Computational Design of a Minibinder for a Pseudomonas DUF6957 Domain-Containing Protein

The target was a DUF6957 domain-containing protein from Pseudomonas.

Target sequence: MYCQRLFEWNSKKSKQPTSSSPPLESHALDLEKTQEALIHIAQTRFPNKGFCIVQQWTIVRGIASDADLTKIHVHGHLSLFVFAEKVILDSRGRFDYGNWVRSAMAISFQDGFLFETKNTVYVLAGDGDEKSASLAAILSLYQ

Starting binder sequence: MERERRYIEKMKKELKAFLEENGEDVPDSFIEFMAELMWRHLGGSEDEEAVREFARELLRLFFEDR

Computed backbone of the complex, before any changes:
Amino acid sequence: MYCQRLFEWNSKKSKQPTSSSPPLESHALDLEKTQEALIHIAQTRFPNKGFCIVQQWTIVRGIASDADLTKIHVHGHLSLFVFAEKVILDSRGRFDYGNWVRSAMAISFQDGFLFETKNTVYVLAGDGDEKSASLAAILSLYQ
Amino acid sequence: MERERRYIEKMKKELKAFLEENGEDVPDSFIEFMAELMWRHLGGSEDEEAVREFARELLRLFFEDR
Repeated sequence: MYCQRLFEWNSKKSKQPTSSSPPLESHALDLEKTQEALIHIAQTRFPNKGFCIVQQWTIVRGIASDADLTKIHVHGHLSLFVFAEKVILDSRGRFDYGNWVRSAMAISFQDGFLFETKNTVYVLAGDGDEKSASLAAILSLYQ
Repeated sequence: MERERRYIEKMKKELKAFLEENGEDVPDSFIEFMAELMWRHLGGSEDEEAVREFARELLRLFFEDR
């Protein structure tokens, strides 16, 4: 998976081989091509929306009553949010490399890694996590 | 019950004002849902600054990322 290679890049960045340059440069090129592939996917699938490639992400499922979930779904949303500790690239320049980000409520989540909100598609790179919390608890985190 | 209903109606008005500023077309039923969340979370607080700040954070939660 492309996400795995991106994670390996971050792991190897702090351990430079002694005087040997080819492995580190080759690894950096691989990560650049992985990043280019993710950019291409986001631009192809969501051509009119900004994208944000992130790592160390957690999908948070907002728990609510069936009635509340129905209201959310009727409005075109999913009770899902993503929190990411590490931005890799934000197409609109809102965040620098390494910043954290949290999303608005999702409007779609495709293929397990394309997390769409109203204004942004978050491209979930590397390994991540999923948690559940009540909508009230999620609101407390955003304060 | 009357206090809760009055509070919810006030919160709907506040949320509606913010949504109109952003050009969002949101059904009244969803606005009422968000106002109910404000009642549950704020417990009927009358601190106007806290209420306004929470309304902004609630709208950011649903409609804006940061």

All structures, and the direction of every change in binding, were computed, and none was confirmed by measurement.

1. The first mutant carried one substitution, F62->W, near the end of the binder's third helix. The parent had no reliably predicted placement on the target, so no contact could be assigned to F62. The substitution was expected to leave the complex with the target essentially unchanged, and the parent was kept. W62 had no dependable placement either. Both side chains are large and aromatic, so the exchange was perhaps a mild one, but the contacts could not settle the point.

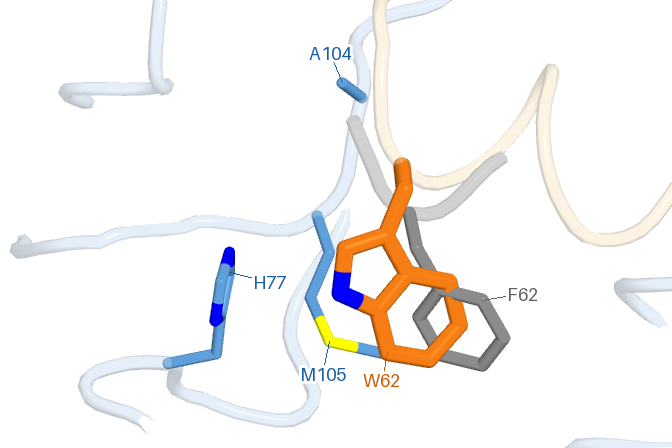
The F62->W substitution, with the old side chain in gray, the new one in orange and the target's H77, A104 and M105 in blue. Each close-up shows one of several predicted models, with close polar atoms joined by dashes; the text counts only contacts that most of the models share.

2. The next mutant carried E24->M, in the loop between the binder's first and second helices. E24 likewise had no contact that could be trusted in the parent. It seemed from the prediction that E24->M, placed in the parent, was inconsequential for binding, and the parent was retained. M24 made no lasting contact with the target. That would fit a side chain lying at the margin of the complex, where a change from charged to hydrophobic matters little.

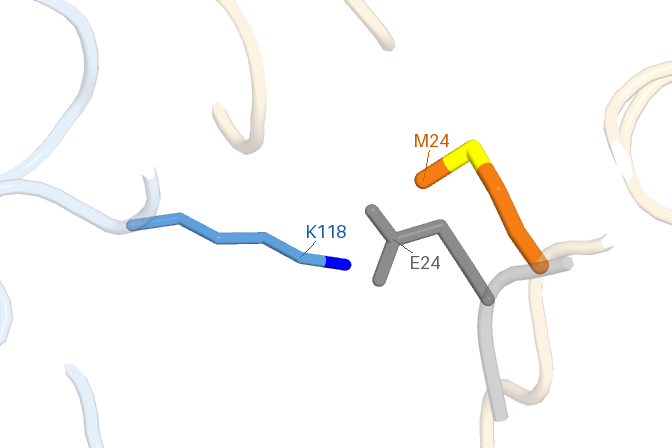
The E24->M substitution near the target's K118.

3. Two substitutions were made together: L61->M, near the end of the third helix, and E64->F, in the tail that follows it. Neither old residue had an assignable contact. With both adopted, the binder was predicted to bind the target far more tightly, and this mutant became the parent. M61 now packed against the target's F81, L139 and Y142, and its backbone hydrogen-bonded with that of M105. F64 only grazed A104. A flexible, hydrophobic methionine probably suits such a greasy surface, but the pair was not separated, so neither substitution can claim the gain.

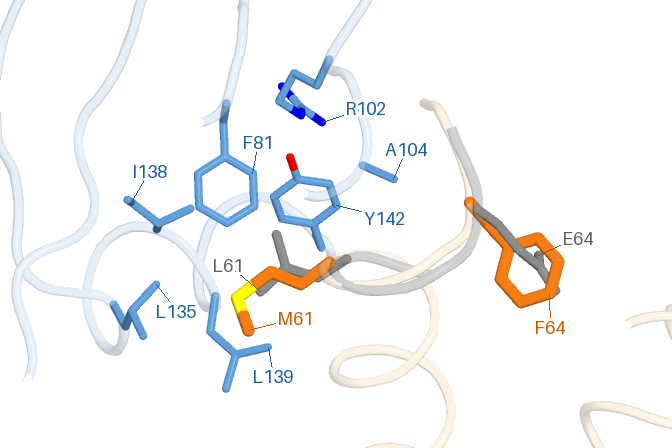
The L61->M and E64->F substitutions beside the target's F81, R102, A104, L135, I138, L139 and Y142.

4. This mutant combined R60->N and M61->L, neighbors on the third helix. In the parent, R60 packed on the target's Y142 and hydrogen-bonded to its backbone, while M61 packed on F81, L139 and Y142. The pair was expected to weaken the complex with the target, and the parent stood. N60 made only slight contact with R102, A104 and Q143. L61 kept F81, L139 and the backbone bond to M105 but lost Y142. Elsewhere, the binder's F30 and F63 both lost their packing on H77. Asparagine is shorter than arginine and uncharged, which may account for part of the loss, though the two changes cannot be told apart.

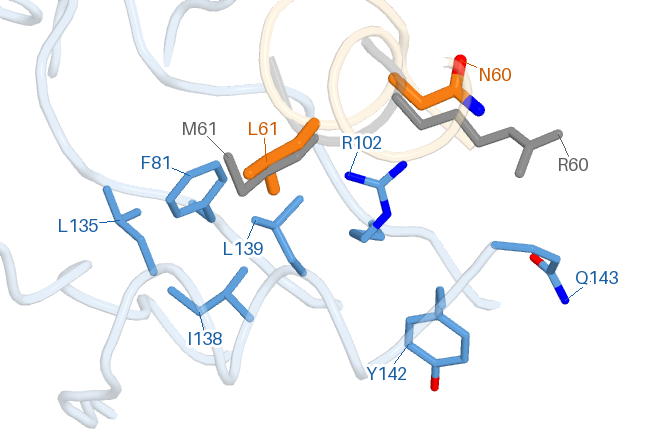
The R60->N and M61->L substitutions beside the target's F81, R102, L135, I138, L139, Y142 and Q143.

5. A single substitution, F33->I, was made in the second helix. F33 packed on D68, K71 and I72, which lie along one helix of the target. It seemed from the prediction that F33->I was strongly unfavorable to binding, and the parent was kept. The mutant no longer had a reliable placement, so I33 had no contacts to compare. Isoleucine is hydrophobic too, but it lacks the broad aromatic ring, and that ring is probably what this site was using.

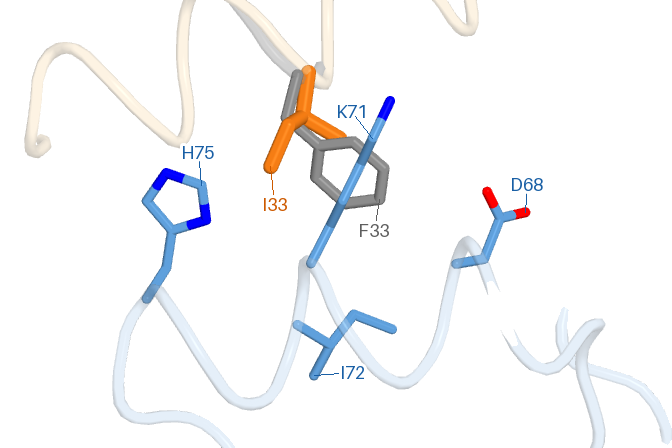
The F33->I substitution, with the mutant laid onto the parent's pose, near the target's D68, K71, I72 and H75.

6. Two substitutions were made in different helices: R40->L in the second and F62->L in the third. R40 formed a salt bridge with the target's D68, and F62 packed on M105. Once both were adopted, the binder was predicted to bind the target far more loosely, and the parent remained in place. Neither new leucine could be placed with confidence. Leucine cannot pair with an acidic residue as arginine does, and it is smaller than phenylalanine, so either change could have done harm. This mutant alone could not apportion the blame.

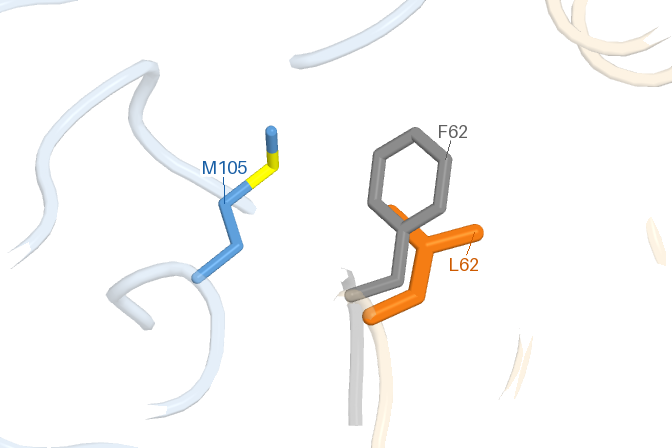
The F62->L substitution beside the target's M105.

7. Four aromatic residues were replaced at once: F33->Y in the second helix, and F54->L, F62->I and F63->M in the third. In the parent, F33 packed on the target's D68, K71 and I72, F54 on L139, F62 on M105 and F63 on H77. The set was expected to weaken the complex with the target greatly, and it was not carried forward. All four contacts disappeared along with any trustworthy placement. Three of the four changes removed an aromatic ring, which is a likely common cause, but no single one can be held responsible.

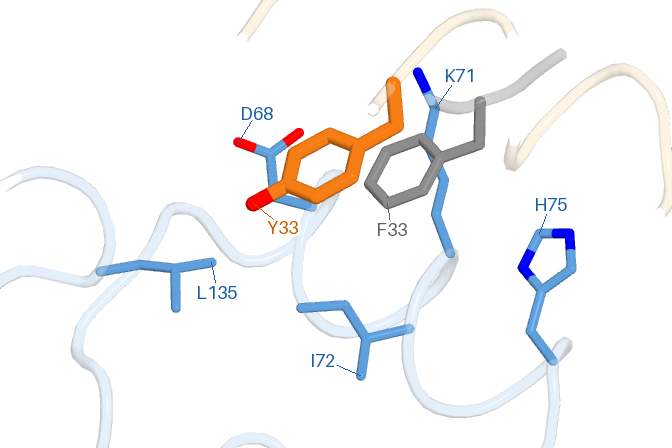
The F33->Y substitution near the target's D68, K71, I72, H75 and L135.

8. The substitution P27->K was made in the loop just before the second helix. P27 had no lasting contact with the target. It seemed from the prediction that P27->K was favorable to binding, and the mutant became the new parent. K27 made no steady contact of its own. In the binder's tail, D65 now packed on the target's S103 and R66 on R102, while F63 gave up its packing on H77. These contacts do not explain directly how position 27 produced the improvement.

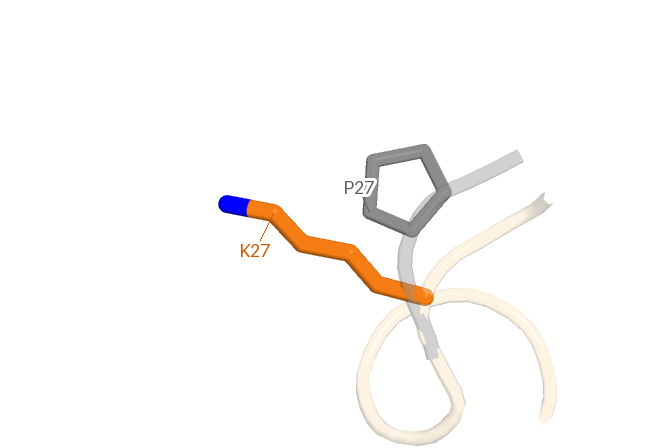
The P27->K substitution, with no target residue close enough to be drawn.

9. Four substitutions were combined: S29->N and F33->A in the second helix, and E57->Y and F63->L in the third. S29 made slight contact with the target's H75, and F33 packed on D68, K71 and I72. E57 lay against L139, Y142 and Q143, and F63 touched H77, A104 and N119 lightly. Once the four were adopted, the binder was predicted to bind the target far more loosely, so the parent was kept. No reliable placement survived. Alanine leaves almost nothing of the ring at position 33, a plausible contributor, but the four effects remain entangled.

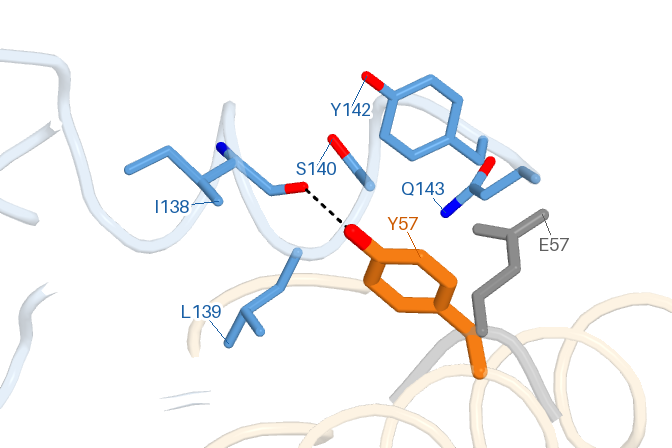
The E57->Y substitution beside the target's I138, L139, S140, Y142 and Q143.

10. This mutant paired E57->A with M61->L, one helical turn apart on the third helix. E57 packed on the target's L139, Y142 and Q143. M61 packed on F81, L139 and Y142, with its backbone bonded to that of M105. The pair was expected to leave the complex with the target about as it was, and the parent was retained. A57 kept Y142 and Q143 but lost L139. L61 held all of its predecessor's contacts and added L135. Leucine and methionine are similar in size and greasiness, which may be why the exchange was tolerated here.

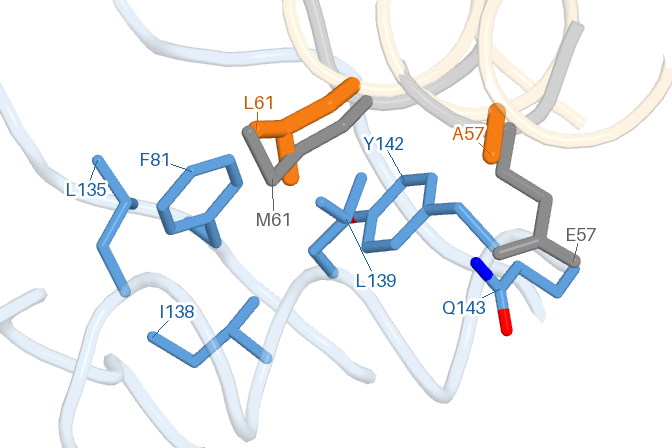
The E57->A and M61->L substitutions beside the target's F81, L135, I138, L139, Y142 and Q143.

11. The substitution F62->L was made alone. As before, F62 packed on the target's M105. It seemed from the prediction that F62->L was strongly unfavorable to binding, and the parent stayed. The mutant lost its dependable placement, and with it the contact to M105. Here the effect belonged to position 62 by itself. The likely reason is that leucine lacks the size and the aromatic ring with which phenylalanine covered M105.

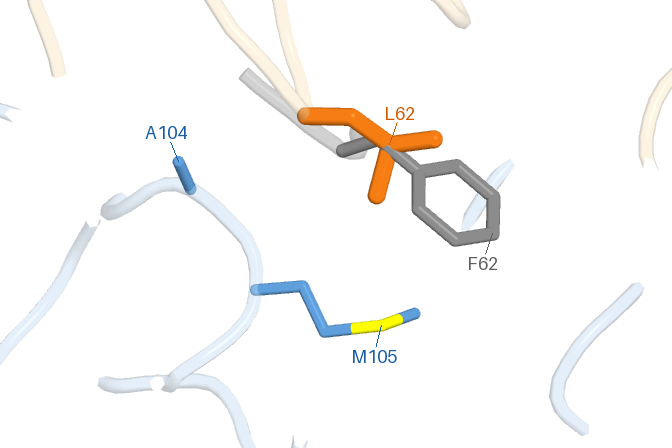
The F62->L substitution beside the target's A104 and M105.

12. The substitution F30->Y was made near the start of the second helix. F30 packed on the target's H75 and H77. Once Y30 was adopted, the binder was predicted to bind the target more tightly, and the mutant became the parent. Y30 kept both packing contacts and added a hydrogen bond to H77, while its backbone hydrogen-bonded to H75. The binder's F63 also regained its packing on H77. Tyrosine keeps the aromatic ring and adds a polar hydroxyl, which probably suits a pair of histidines.

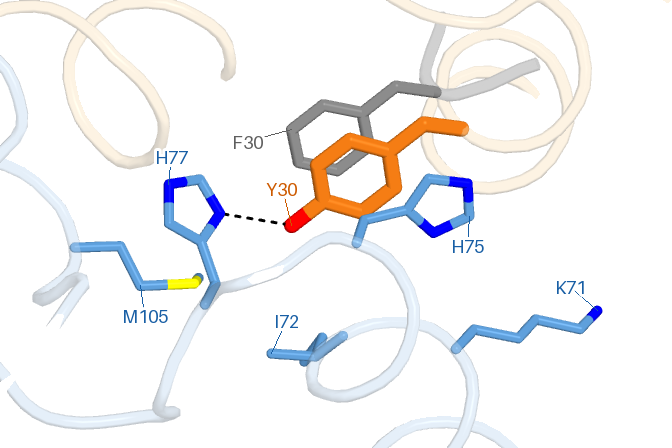
The F30->Y substitution near the target's K71, I72, H75, H77 and M105.

13. Four substitutions came together: E14->D and N22->R in the first helix, and E57->M and L59->Y in the third. Of the old residues, only E57 touched the target steadily, packing on Y142 and Q143. The set was expected to strengthen the complex with the target, and it was carried forward. M57 packed on L139 and Q143, while the other three new residues made no lasting contact. Nearby, the binder's H41 gained A136 and M61 exchanged I138 for L135, but R60 came close to the like-charged R102 and F63 lost H77. An uncharged, flexible methionine probably sits more easily against L139 than a glutamate does, yet the gain belongs to the set.

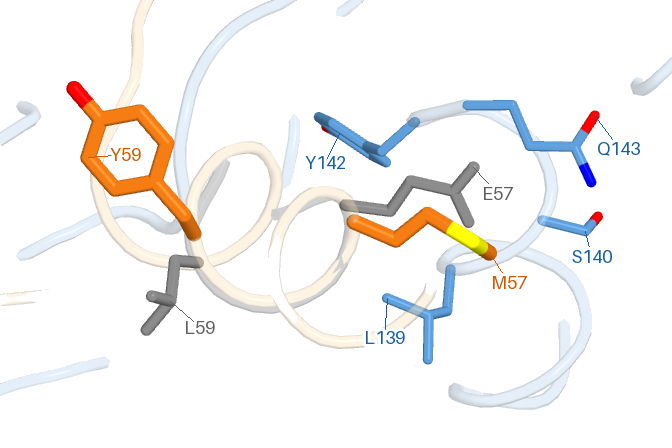
The E57->M and L59->Y substitutions near the target's L139, S140, Y142 and Q143.

14. Two substitutions were made in the third helix, E53->M and R60->D. E53 only brushed the target's Q143. R60 packed on Y142 and hydrogen-bonded to the backbone of Q143, but it also lay near R102, another positive charge. It seemed from the prediction that the pair was inconsequential for binding, and the parent was kept. D60 formed a salt bridge with R102 and still packed on Y142, while M53 had no steady contact. The new charge pairing may have been offset by the lost hydrogen bond to Q143.

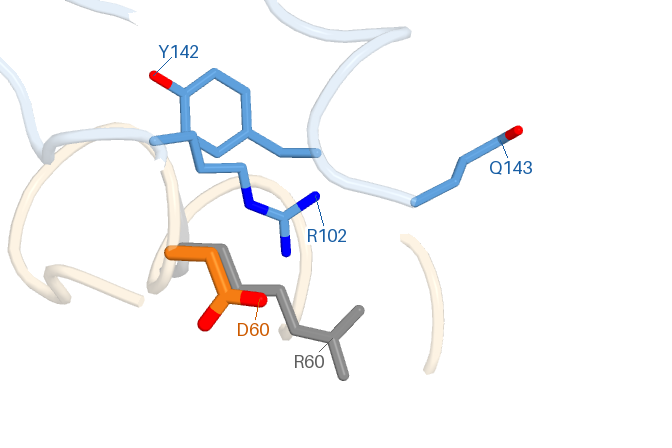
The R60->D substitution beside the target's R102, Y142 and Q143.

15. This mutant carried K27->R before the second helix, M57->V and R60->Y in the third, and D65->Y in the tail. K27 packed on the target's H75, M57 on L139 and Q143, and R60 on Y142. D65 hydrogen-bonded to T117, T120, Y122 and the backbone of A104. Once the four were adopted, the binder was predicted to bind the target far more loosely, and the parent remained. R27 and V57 kept their packing, but Y60 touched A104 and Y142 only lightly, and Y65 lay against R94 and N119 instead. Replacing a small, charged aspartate with a bulky tyrosine probably cost the polar contacts at position 65, though the four changes were not tested apart.

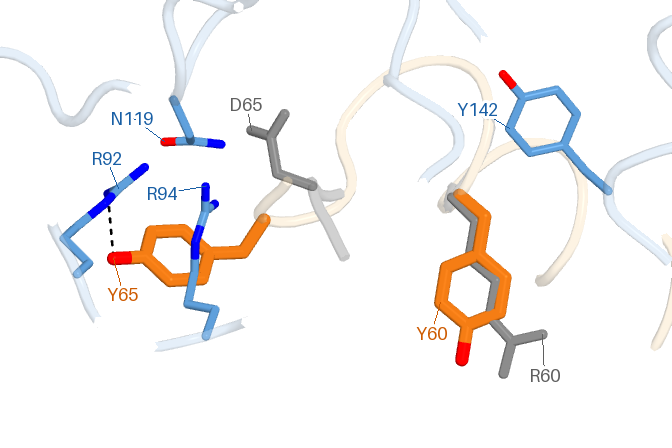
The R60->Y and D65->Y substitutions, with the old binder laid onto the new pose, near the target's R92, R94, N119 and Y142.

16. Position 24 was changed again, this time by E24->L. In this parent, E24 formed a salt bridge with the target's K118. The substitution was expected to leave the complex with the target unchanged, and the parent was retained. L24 barely reached K118, while the backbone of the binder's F63 gained a hydrogen bond to N119. The salt bridge seemingly contributed little, as can happen when a charge pair is exposed to water.

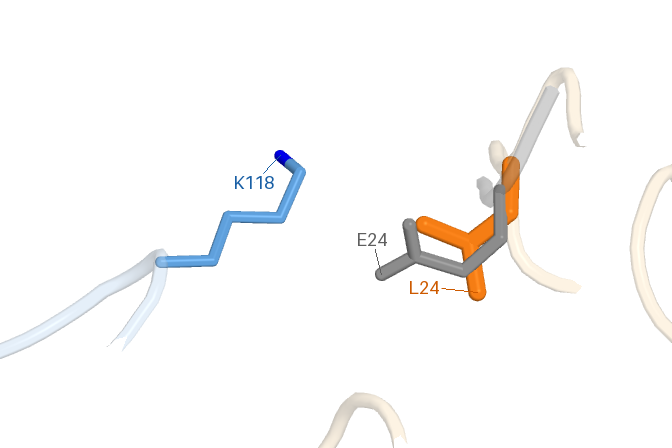
The E24->L substitution beside the target's K118.

17. The substitution G23->K was made next door, in the same loop. G23 had no lasting contact with the target. It seemed from the prediction that G23->K was inconsequential for binding, and the parent was kept. K23 found no steady partner either, which agrees with a position lying outside the interface.

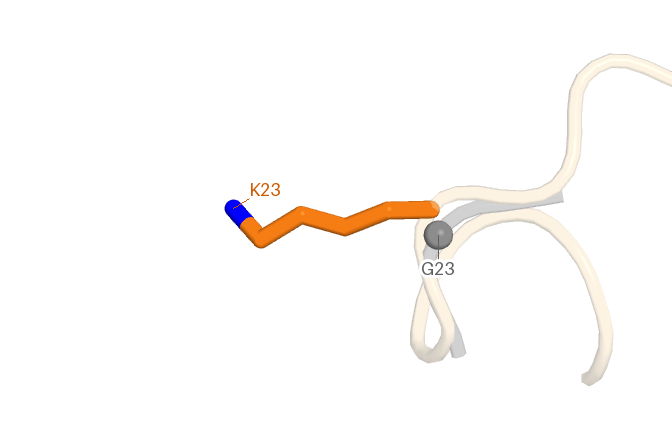
The G23->K substitution, with no target residue close enough to be drawn.

18. Four substitutions were combined: Y30->L and H41->E in the second helix, E53->R in the third and F64->E in the tail. Y30 packed on the target's H75 and H77 and hydrogen-bonded to H77. H41 packed on A136, E53 grazed Q143, and F64 lightly touched R102, S103 and A104. Once all were adopted, the binder was predicted to bind the target far more loosely, and the parent was not replaced. L30 packed on I72 and H75 but lost H77 and the hydrogen bonds, and E41 and E64 made only slight contact. Leucine has neither the ring nor the hydroxyl of tyrosine, a likely part of the loss, though the set cannot be divided.

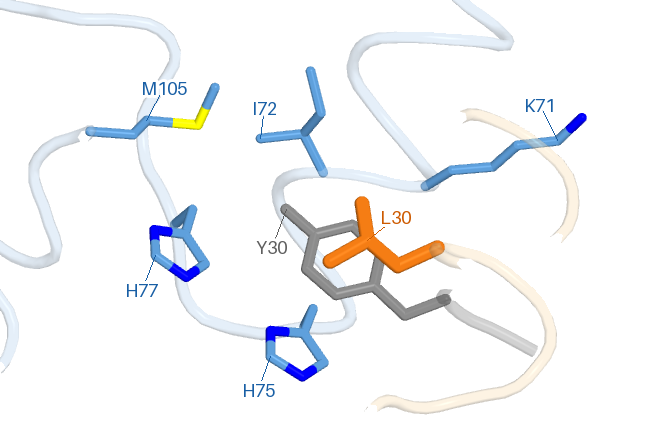
The Y30->L substitution near the target's K71, I72, H75, H77 and M105.

The best design was therefore the mutant of paragraph 13, which was predicted to bind far better than the starting binder.

Final binder sequence: MERERRYIEKMKKDLKAFLEERGEDVKDSYIEFMAELMWRHLGGSEDEEAVREFARMLYRMFFFDR

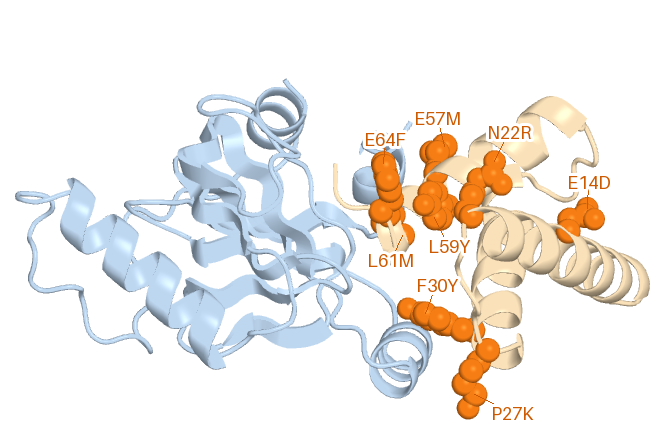
The whole final complex, with the target in pale blue, the binder in pale orange and the side chains that differ from the start shown as orange spheres.

What this target wants from a binder

The predictions favored a binder whose second and third helices carry the interface, with aromatic residues at the key points. Position 33, against the target's D68, K71 and I72, wanted phenylalanine: isoleucine alone was costly, and tyrosine and alanine failed in company. Position 62, against M105, also wanted phenylalanine, since leucine alone was costly. Position 30 favored tyrosine, which could both pack on H75 and H77 and hydrogen-bond to H77.

Around the target's F81, L135, L139 and Y142, position 61 called for a flexible hydrophobic residue. Methionine served well, and leucine was tolerated in one pairing but not in another. Methionine at 57 belonged to a favorable set, and alanine there was accepted alongside leucine at 61. Lysine at 27 was favored over proline, for reasons the contacts leave open.

Charge called for more caution. Arginine at 40 faced D68, and aspartate at 65 held a polar cluster around T117, T120 and Y122; both were lost only in mutants with other changes. At position 60, arginine and aspartate looked comparable, while asparagine and tyrosine appeared in weaker sets. Positions 23 and 24 seemed free to vary. Above all, the predictions advised against trimming the aromatic residues at 33 and 62, and against changing several contact residues at once.